# A minibinder against NDUFAF3, one side chain at a time

Our target is NADH dehydrogenase [ubiquinone] 1 alpha subcomplex assembly factor 3, or NDUFAF3, a mammalian protein that helps assemble mitochondrial complex I. The site combines strands, loops and a helical stretch with exposed leucines.

Here is the target: MYIDSYNSRGFMINGNRVLGPCALLPHSVVQWNVGSHQDITEDSFSLFWLLEPRIEIVVVGTGDRTERLQSQVLQAMRQRGIAVEVQDTPNACATFNFLCHEGRVTGAALIPPPGGTSHTSLGQAAQ

And here is our starting minibinder, 89 residues long: HKSKKEKKRIQRYLNITLLALFTLALVNGDKVTVVDKKGEKEYSAEEMEKAVKKLAKTKRAKRVYKRAKKAAKKGEAGAFRIVFPYPIQ

Folding the sequences together gives this model.
């Protein structure tokens, strides 16, 4: 599983275009019903903890900036033995690709960054 | 030889993923579209129900099914969910 690119509308993942926010699982991509970081609840991550074998870590991309998640969401994931890394979406994509290359059982939950050109944001979405 | 065992393991994981997703979608009243290299298919509730019966045969799958039903307390109706399983071919 590899994230090729991103823009404000979505992602290119393993050569497939995925529109809107998405959840990446070890072998699949699912549409994620989260429009902004403020919509994220415990239920937003249920698919990640329902699977067996267990996902070790989920990388969360909150858009063009790193945003805080509710503490109860982070605690619920921690209690299920799933590490959570919260980053801006450009960094989250890079982290996901790195962890997958390292052989970790890794998931991602990604919100496309708002506006702007995708190519000018080659890991520099904050600029 | 090793890639064949790896493909079988991946397929089992994809089956668990579909089981969880279809179960969530059925409780929420959602539709699921599965997209792969051959194209895309939208699953009706009837098709998902049949698939869940076929997928929920092992003890592990039944455990996943039960957890998924609990997790799907109340659905956000009207949301489409698209799964991109990566078949090994």
């Amino acid at each position: 599983m590899y994230i090729d690119s991103y823009n404000s509308r979505g992602f290119m993942i393993n050569g497939n275009r995925v529109l809107g926010p998405c959840a990446l699982l070890p072998h699949s991509v699912v549409q994620w019903n989260v429009g902004s970081h403020q919509d994220i609840t415990e239920d937003s991550f249920s698919l990640f903890w329902l699977l067996e074998p267990r996902i070790e870590i989920v990388v969360v991309g909150t858009g063009d900036r790193t945003e805080r998640l509710q503490s109860q969401v982070l605690q619920a994931m921690r209690q299920r033995g799933i590490a959570v890394e919260v980053q801006d979406t450009p960094n989250a994509c890079a982290t996901f690709n790195f962890l997958c290359h390292e052989g970790r059982v890794t998931g991602a939950a990604l919100i496309p960054p708002p506006g702007g050109t995708s190519h000018t944001s080659l890991g520099q979405a904050a600029q | 030889h090793k890639s064949k065992k790896e493909k079988k393991r991946i397929q089992r994981y994809l089956n668990i993923t579909l089981l969880a997703l279809f179960t969530l979608a059925l409780v929420n009243g959602d539709k699921v579209t599965v997209v792969d290299k051959k194209g895309e298919k939208e699953y009706s509730a009837e098709e998902m129900e049949k698939a869940v019966k076929k997928l929920a045969k092992t003890k592990r799958a039944k455990r996943v099914y039960k957890r998924a039903k609990k997790a799907a307390k109340k659905g956000e109706a009207g949301a489409f969910r698209i799964v991109f399983p990566y078949p090994i071919q």

Every structure we discuss is predicted, and every binding outcome is inferred from those models, with nothing measured.

At the start, the binder's first helix lies against target H27, L50 and L51. Its third helix also meets target L50 and offers arginines to target E52. We compare each trial with the incumbent, the best design so far.

## The strand edge and the H27 loop

Trial 1 is F84->T, in the binder's third strand, and the predicted effect is positive. The phenylalanine only grazes target H27 and S28, whereas threonine rests against S28 and hydrogen-bonds to the backbone of H27. A small, polar, strand-friendly residue plausibly suits this edge better than a large ring. We carry T84 forward.

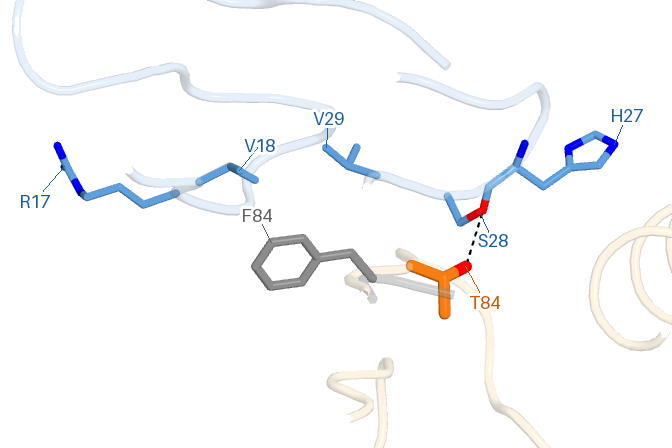
F84->T beside target H27, S28 and V29, with the old side chain gray, the new one orange and target residues blue. Throughout, dashed lines are the polar contacts of just the one model drawn; a bond that most other predictions lack is treated as absent in the text.

Trial 2, I82->N in a binder loop, is computed to be unfavorable. Isoleucine's packing against target S28 and V30 gives way to hydrogen bonds with Q31. Binder V83 and T84 also lose their bonds to the target backbone, so the new polar contacts apparently fail to repay their cost.

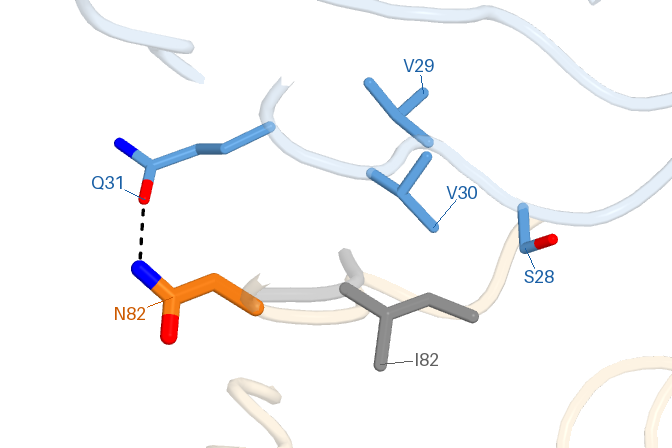
I82->N with target S28, V29, V30 and Q31.

In trial 3, T84->R is predicted to be harmful. Arginine pairs its backbone with target V29 but gives up threonine's contacts with H27 and S28, and binder I82 loses its packing. The long side chain may force the strand to sit differently.

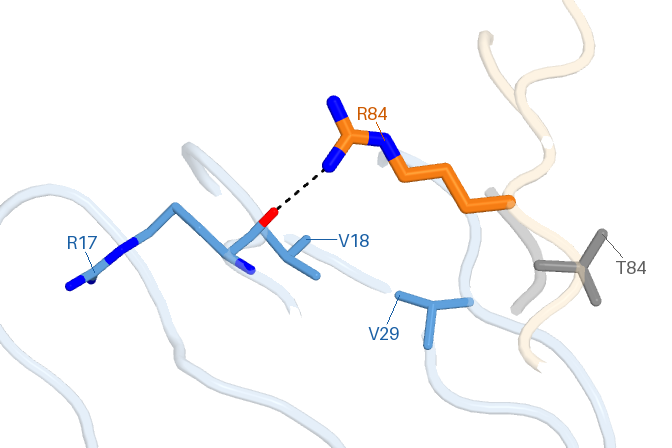
T84->R near target R17, V18 and V29, with the old binder laid onto the new pose.

Trial 4 makes L14->I in the first helix, and the predicted effect is neutral. Either isomer leans on target H27. Binder T84 and Y86 lose contacts around that histidine, with no evident net cost, and the incumbent keeps its leucine.

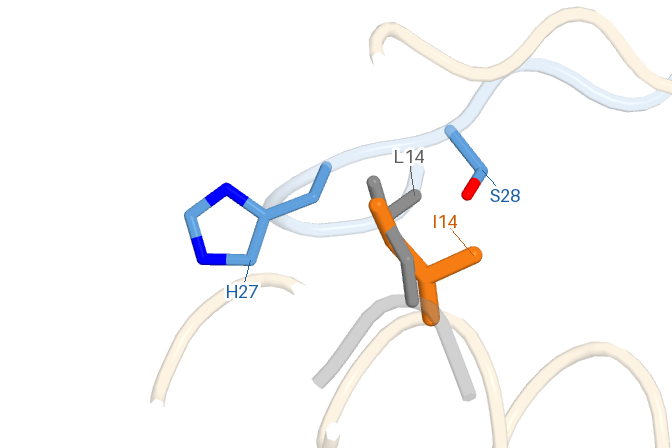
L14->I beside target H27 and S28.

G78->K, trial 5, is predicted to be harmless, though no gain. This loop glycine has no stable target contact, and lysine merely brushes target N33, which seems too little to matter. Glycine stays.

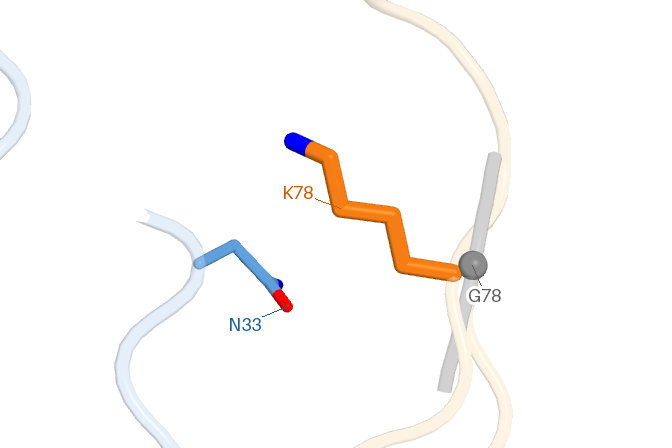
G78->K near target N33.

For trial 6, I10->V in the first helix, the predicted effect is negative. Both residues sit against target H27, so the contacts alone don't explain it. Perhaps valine, a carbon smaller, covers less of the ring.

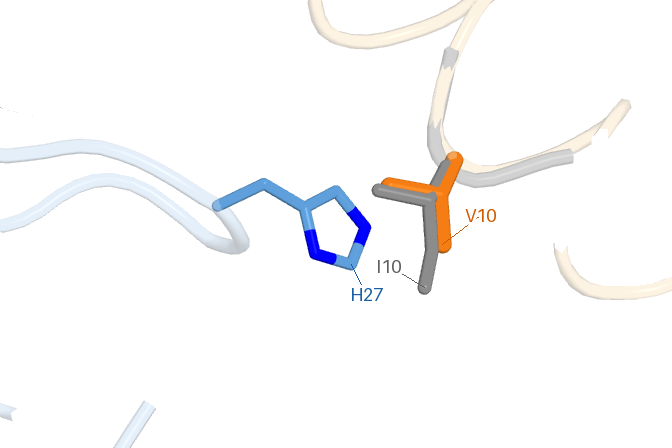
I10->V beside target H27.

Trial 7, V83->K in the third strand, is computed to be unfavorable. Backbone pairing with target V29 survives, but packing against target N16 is traded for a hydrogen bond to the backbone of R17. Valine's compact shape and preference for strands may be worth more than a bond from a flexible lysine.

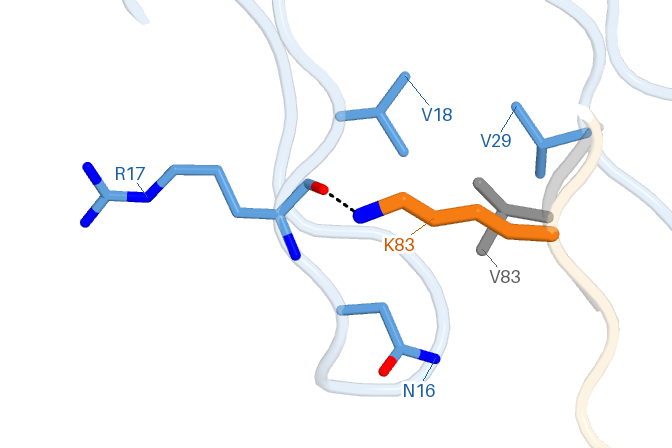
V83->K with target N16, R17, V18 and V29.

## The L50 patch and the neighboring strands

Trial 8 puts A68->Y in the third helix, and the predicted effect is strongly negative. Alanine nestles against target L50. Tyrosine keeps that contact and adds packing and a hydrogen bond at target L47. Yet binder A20 and L24 come off L50, and binder Y13 loses its bond to the backbone of target P53. The ring probably wedges the first helix away.

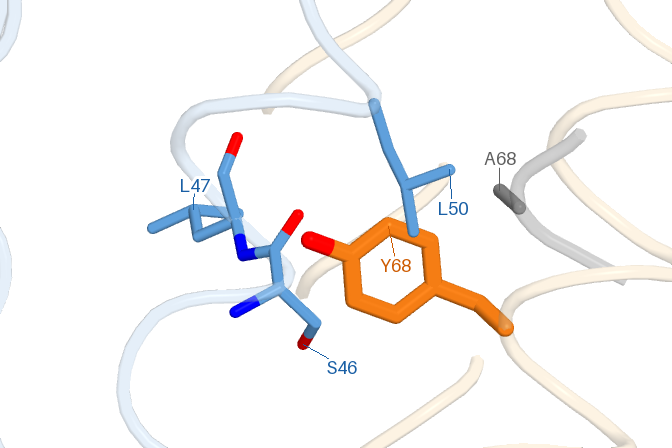
A68->Y with target S46, L47 and L50.

In trial 9, R67->M on the same helix is predicted to be harmful. Arginine lies against target L50 and E52, hydrogen-bonding to the backbone of the first and forming a salt bridge with the second. Methionine only skims target W49 and L50. It has length, but the charged, hydrogen-donating tip appears to be what counts.

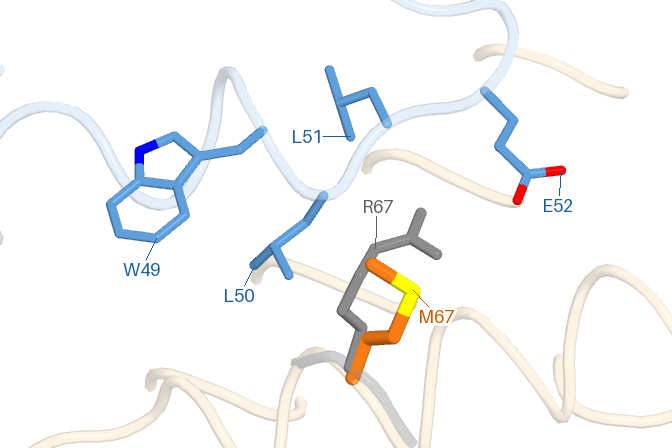
R67->M with target W49, L50, L51 and E52.

Trial 10, T84->E, is computed to be highly unfavorable. Glutamate abandons target H27 and S28 and scarcely reaches N16, while binder K73 loses a salt bridge to target D43. Threonine now outranks an aromatic, a positive and a negative residue here, suggesting that a short hydrogen-bonding side chain fits this pose best.

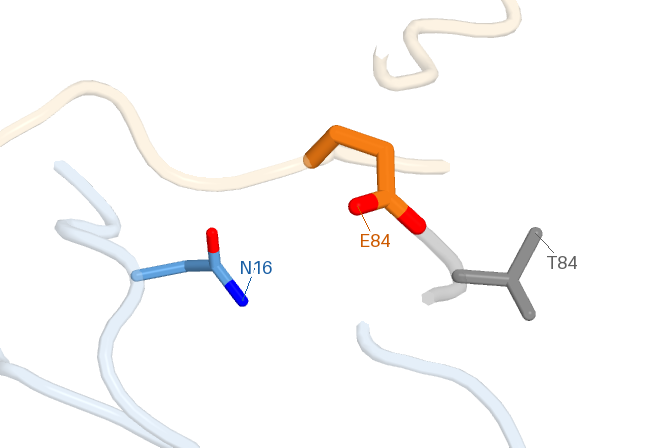
T84->E near target N16, with the old binder laid onto the new pose.

With I10->R, trial 11, the predicted effect is negative. Arginine still meets target H27, so again the contacts offer no explanation. Since valine also falls short, isoleucine may have the best mix of size and nonpolar surface among the three.

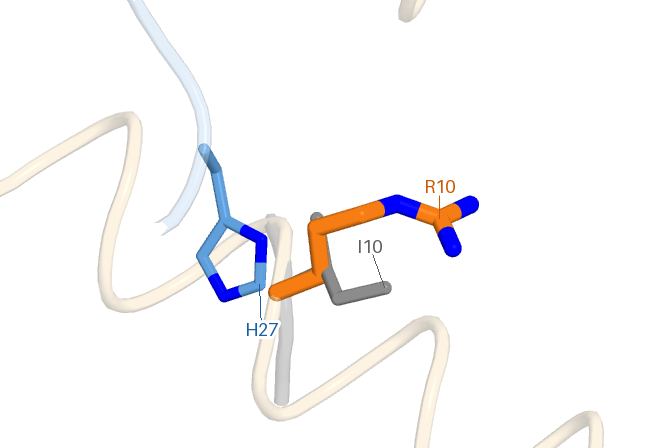
I10->R beside target H27.

Trial 12, A68->W, is predicted to be very harmful. Tryptophan spreads over target S46, L47 and L50, where alanine meets only L50. But binder Y13, A20 and L24 suffer the same losses as with tyrosine. Crowding is the likely common cause: a side chain can gain contacts at the expense of the whole interface.

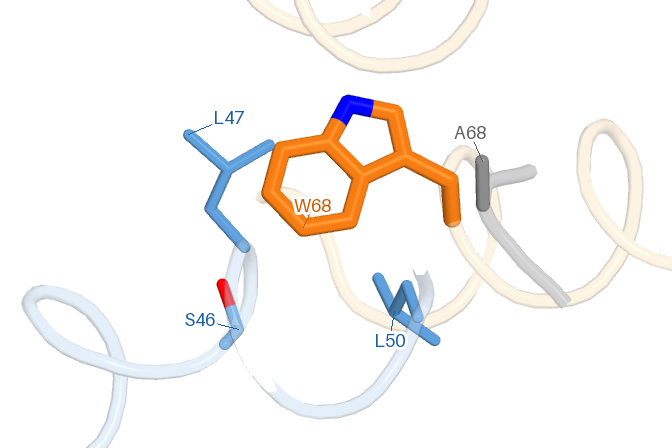
A68->W with target S46, L47 and L50.

Trial 13 brings T17->M to the first helix and is computed to be unfavorable. Threonine lightly touches target L25, S28 and L51, while methionine settles against both leucines. Binder R67 meanwhile loses its packing against target E52 and gains a bond to the backbone of W49. That disturbance may contribute, but the contacts give no clear answer.

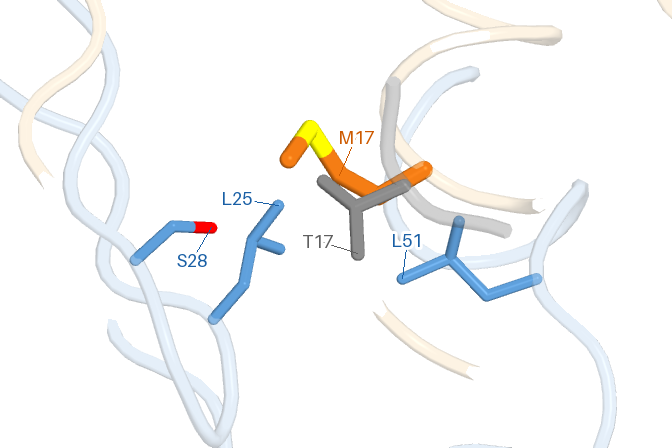
T17->M with target L25, S28 and L51.

## The third strand and its surroundings

In trial 14, the predicted effect of Y86->R is negative. Tyrosine rests on target H27, while arginine finds no lasting partner, and binder T84 lets go of target H27 and S28. The aromatic ring presumably helps hold this end of the strand in place.

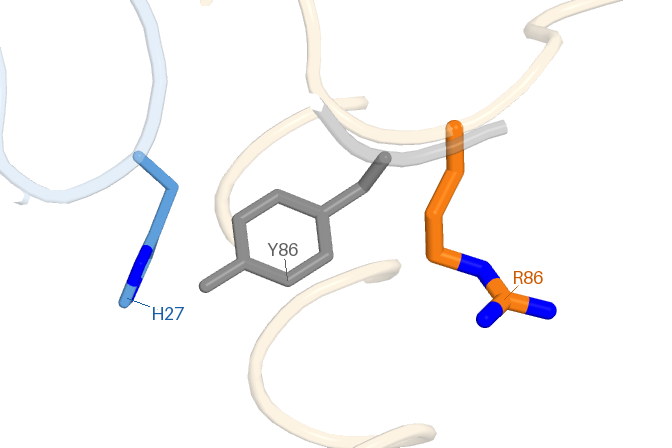
Y86->R near target H27.

Trial 15, P85->V, is computed to be highly favorable. Proline contacts target N14, whereas valine lies against target V30, and the binder's pose shifts. Binder L21 also reaches V30, and binder E76 comes up against target D43 despite their like charges. In exchange, binder L14 loosens from target H27, and binder A20 and A68 leave target L50.

Why might this trade pay? Proline restricts the backbone and has no amide hydrogen, while valine is well suited to strands. The change plausibly lets the strand settle along the target and gather nonpolar side chains around V30. V85 joins T84 in the incumbent.

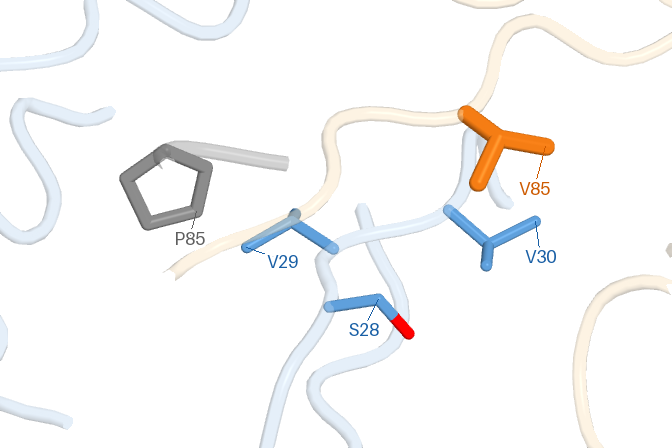
P85->V with target S28, V29 and V30, the old binder laid onto the new pose.

Trial 16 applies L14->I to this new incumbent, and it is predicted to be helpful. Leucine now hardly reaches target H27 and S28, and isoleucine restores packing against H27. Binder T17 gains contact with target S28, though binder Y13 loses its bond to target P53. The same change is neutral in trial 4, so its value seems to depend on the pose. We keep I14.

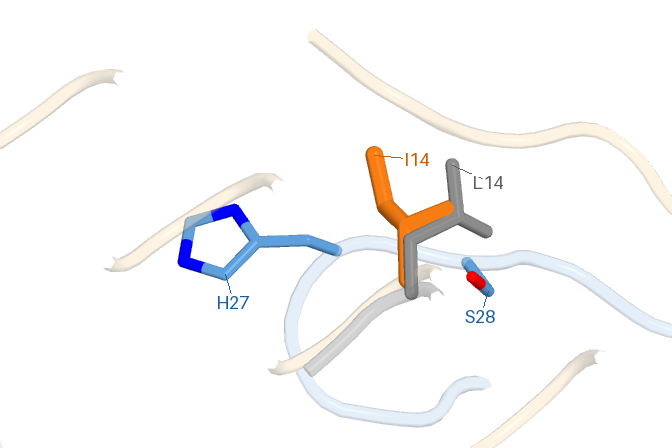
L14->I beside target H27 and S28.

For trial 17, A77->V in a binder loop, the predicted effect is negative. Alanine's backbone hydrogen-bonds to target S46, whereas valine makes only glancing contact with D43 and S46. Binder A79 also loses its packing against target W32 and N33, suggesting that the branched side chain keeps the loop from lying close. Alanine stays.

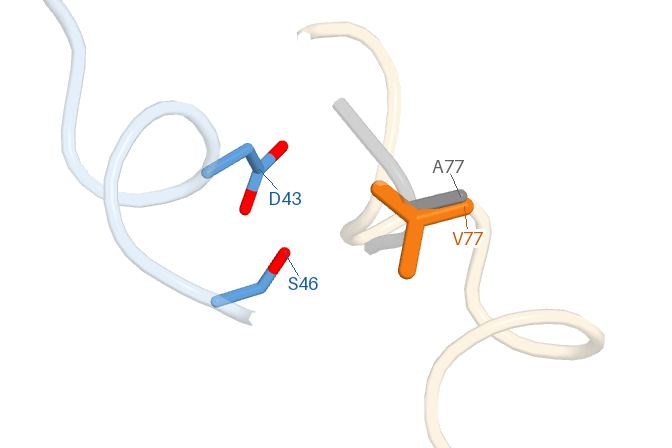
A77->V near target D43 and S46.

## The whole interface

The best design overall carries L14->I + F84->T + P85->V. Against the start, the predicted effect is strongly positive, and the interface is modelled with confidence.

Its sequence is: HKSKKEKKRIQRYINITLLALFTLALVNGDKVTVVDKKGEKEYSAEEMEKAVKKLAKTKRAKRVYKRAKKAAKKGEAGAFRIVTVYPIQ

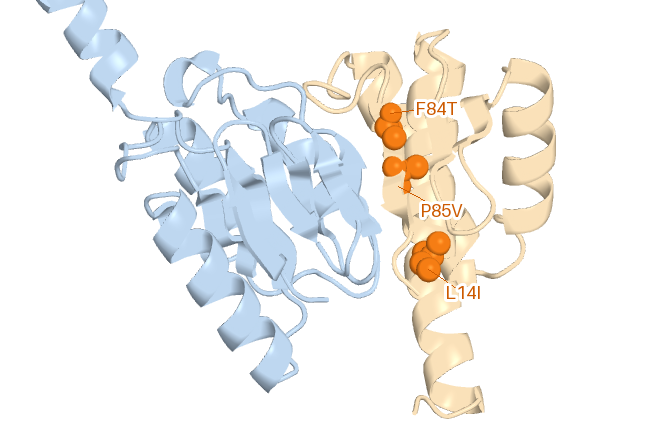
The final complex, with the target pale blue, the binder pale orange and the changed side chains I14, T84 and V85 as orange spheres.

So what does this target want? The predictions favor a binder strand that pairs its backbone with the target's: binder T84 with target Q31, Y86 with V29 and, just beyond the strand, I88 with H27. They favor nonpolar side chains around target V30, supplied by binder L21, F80, V83 and V85, and isoleucines at binder positions 10 and 14 against target H27. On the helical side, binder I16 and L24 cover target L51 and L50, while binder R60, R63 and R67 form salt bridges with target E52, though among these only R67 is tested by a change.

The predictions disfavor proline at binder position 85, valine in place of A77 and, in the earlier pose, bulky aromatics at 68, methionine at 17 or 67, asparagine at 82, and long charged side chains at 10, 83, 84 or 86. Preferences seen in one pose deserve another look once the binder shifts.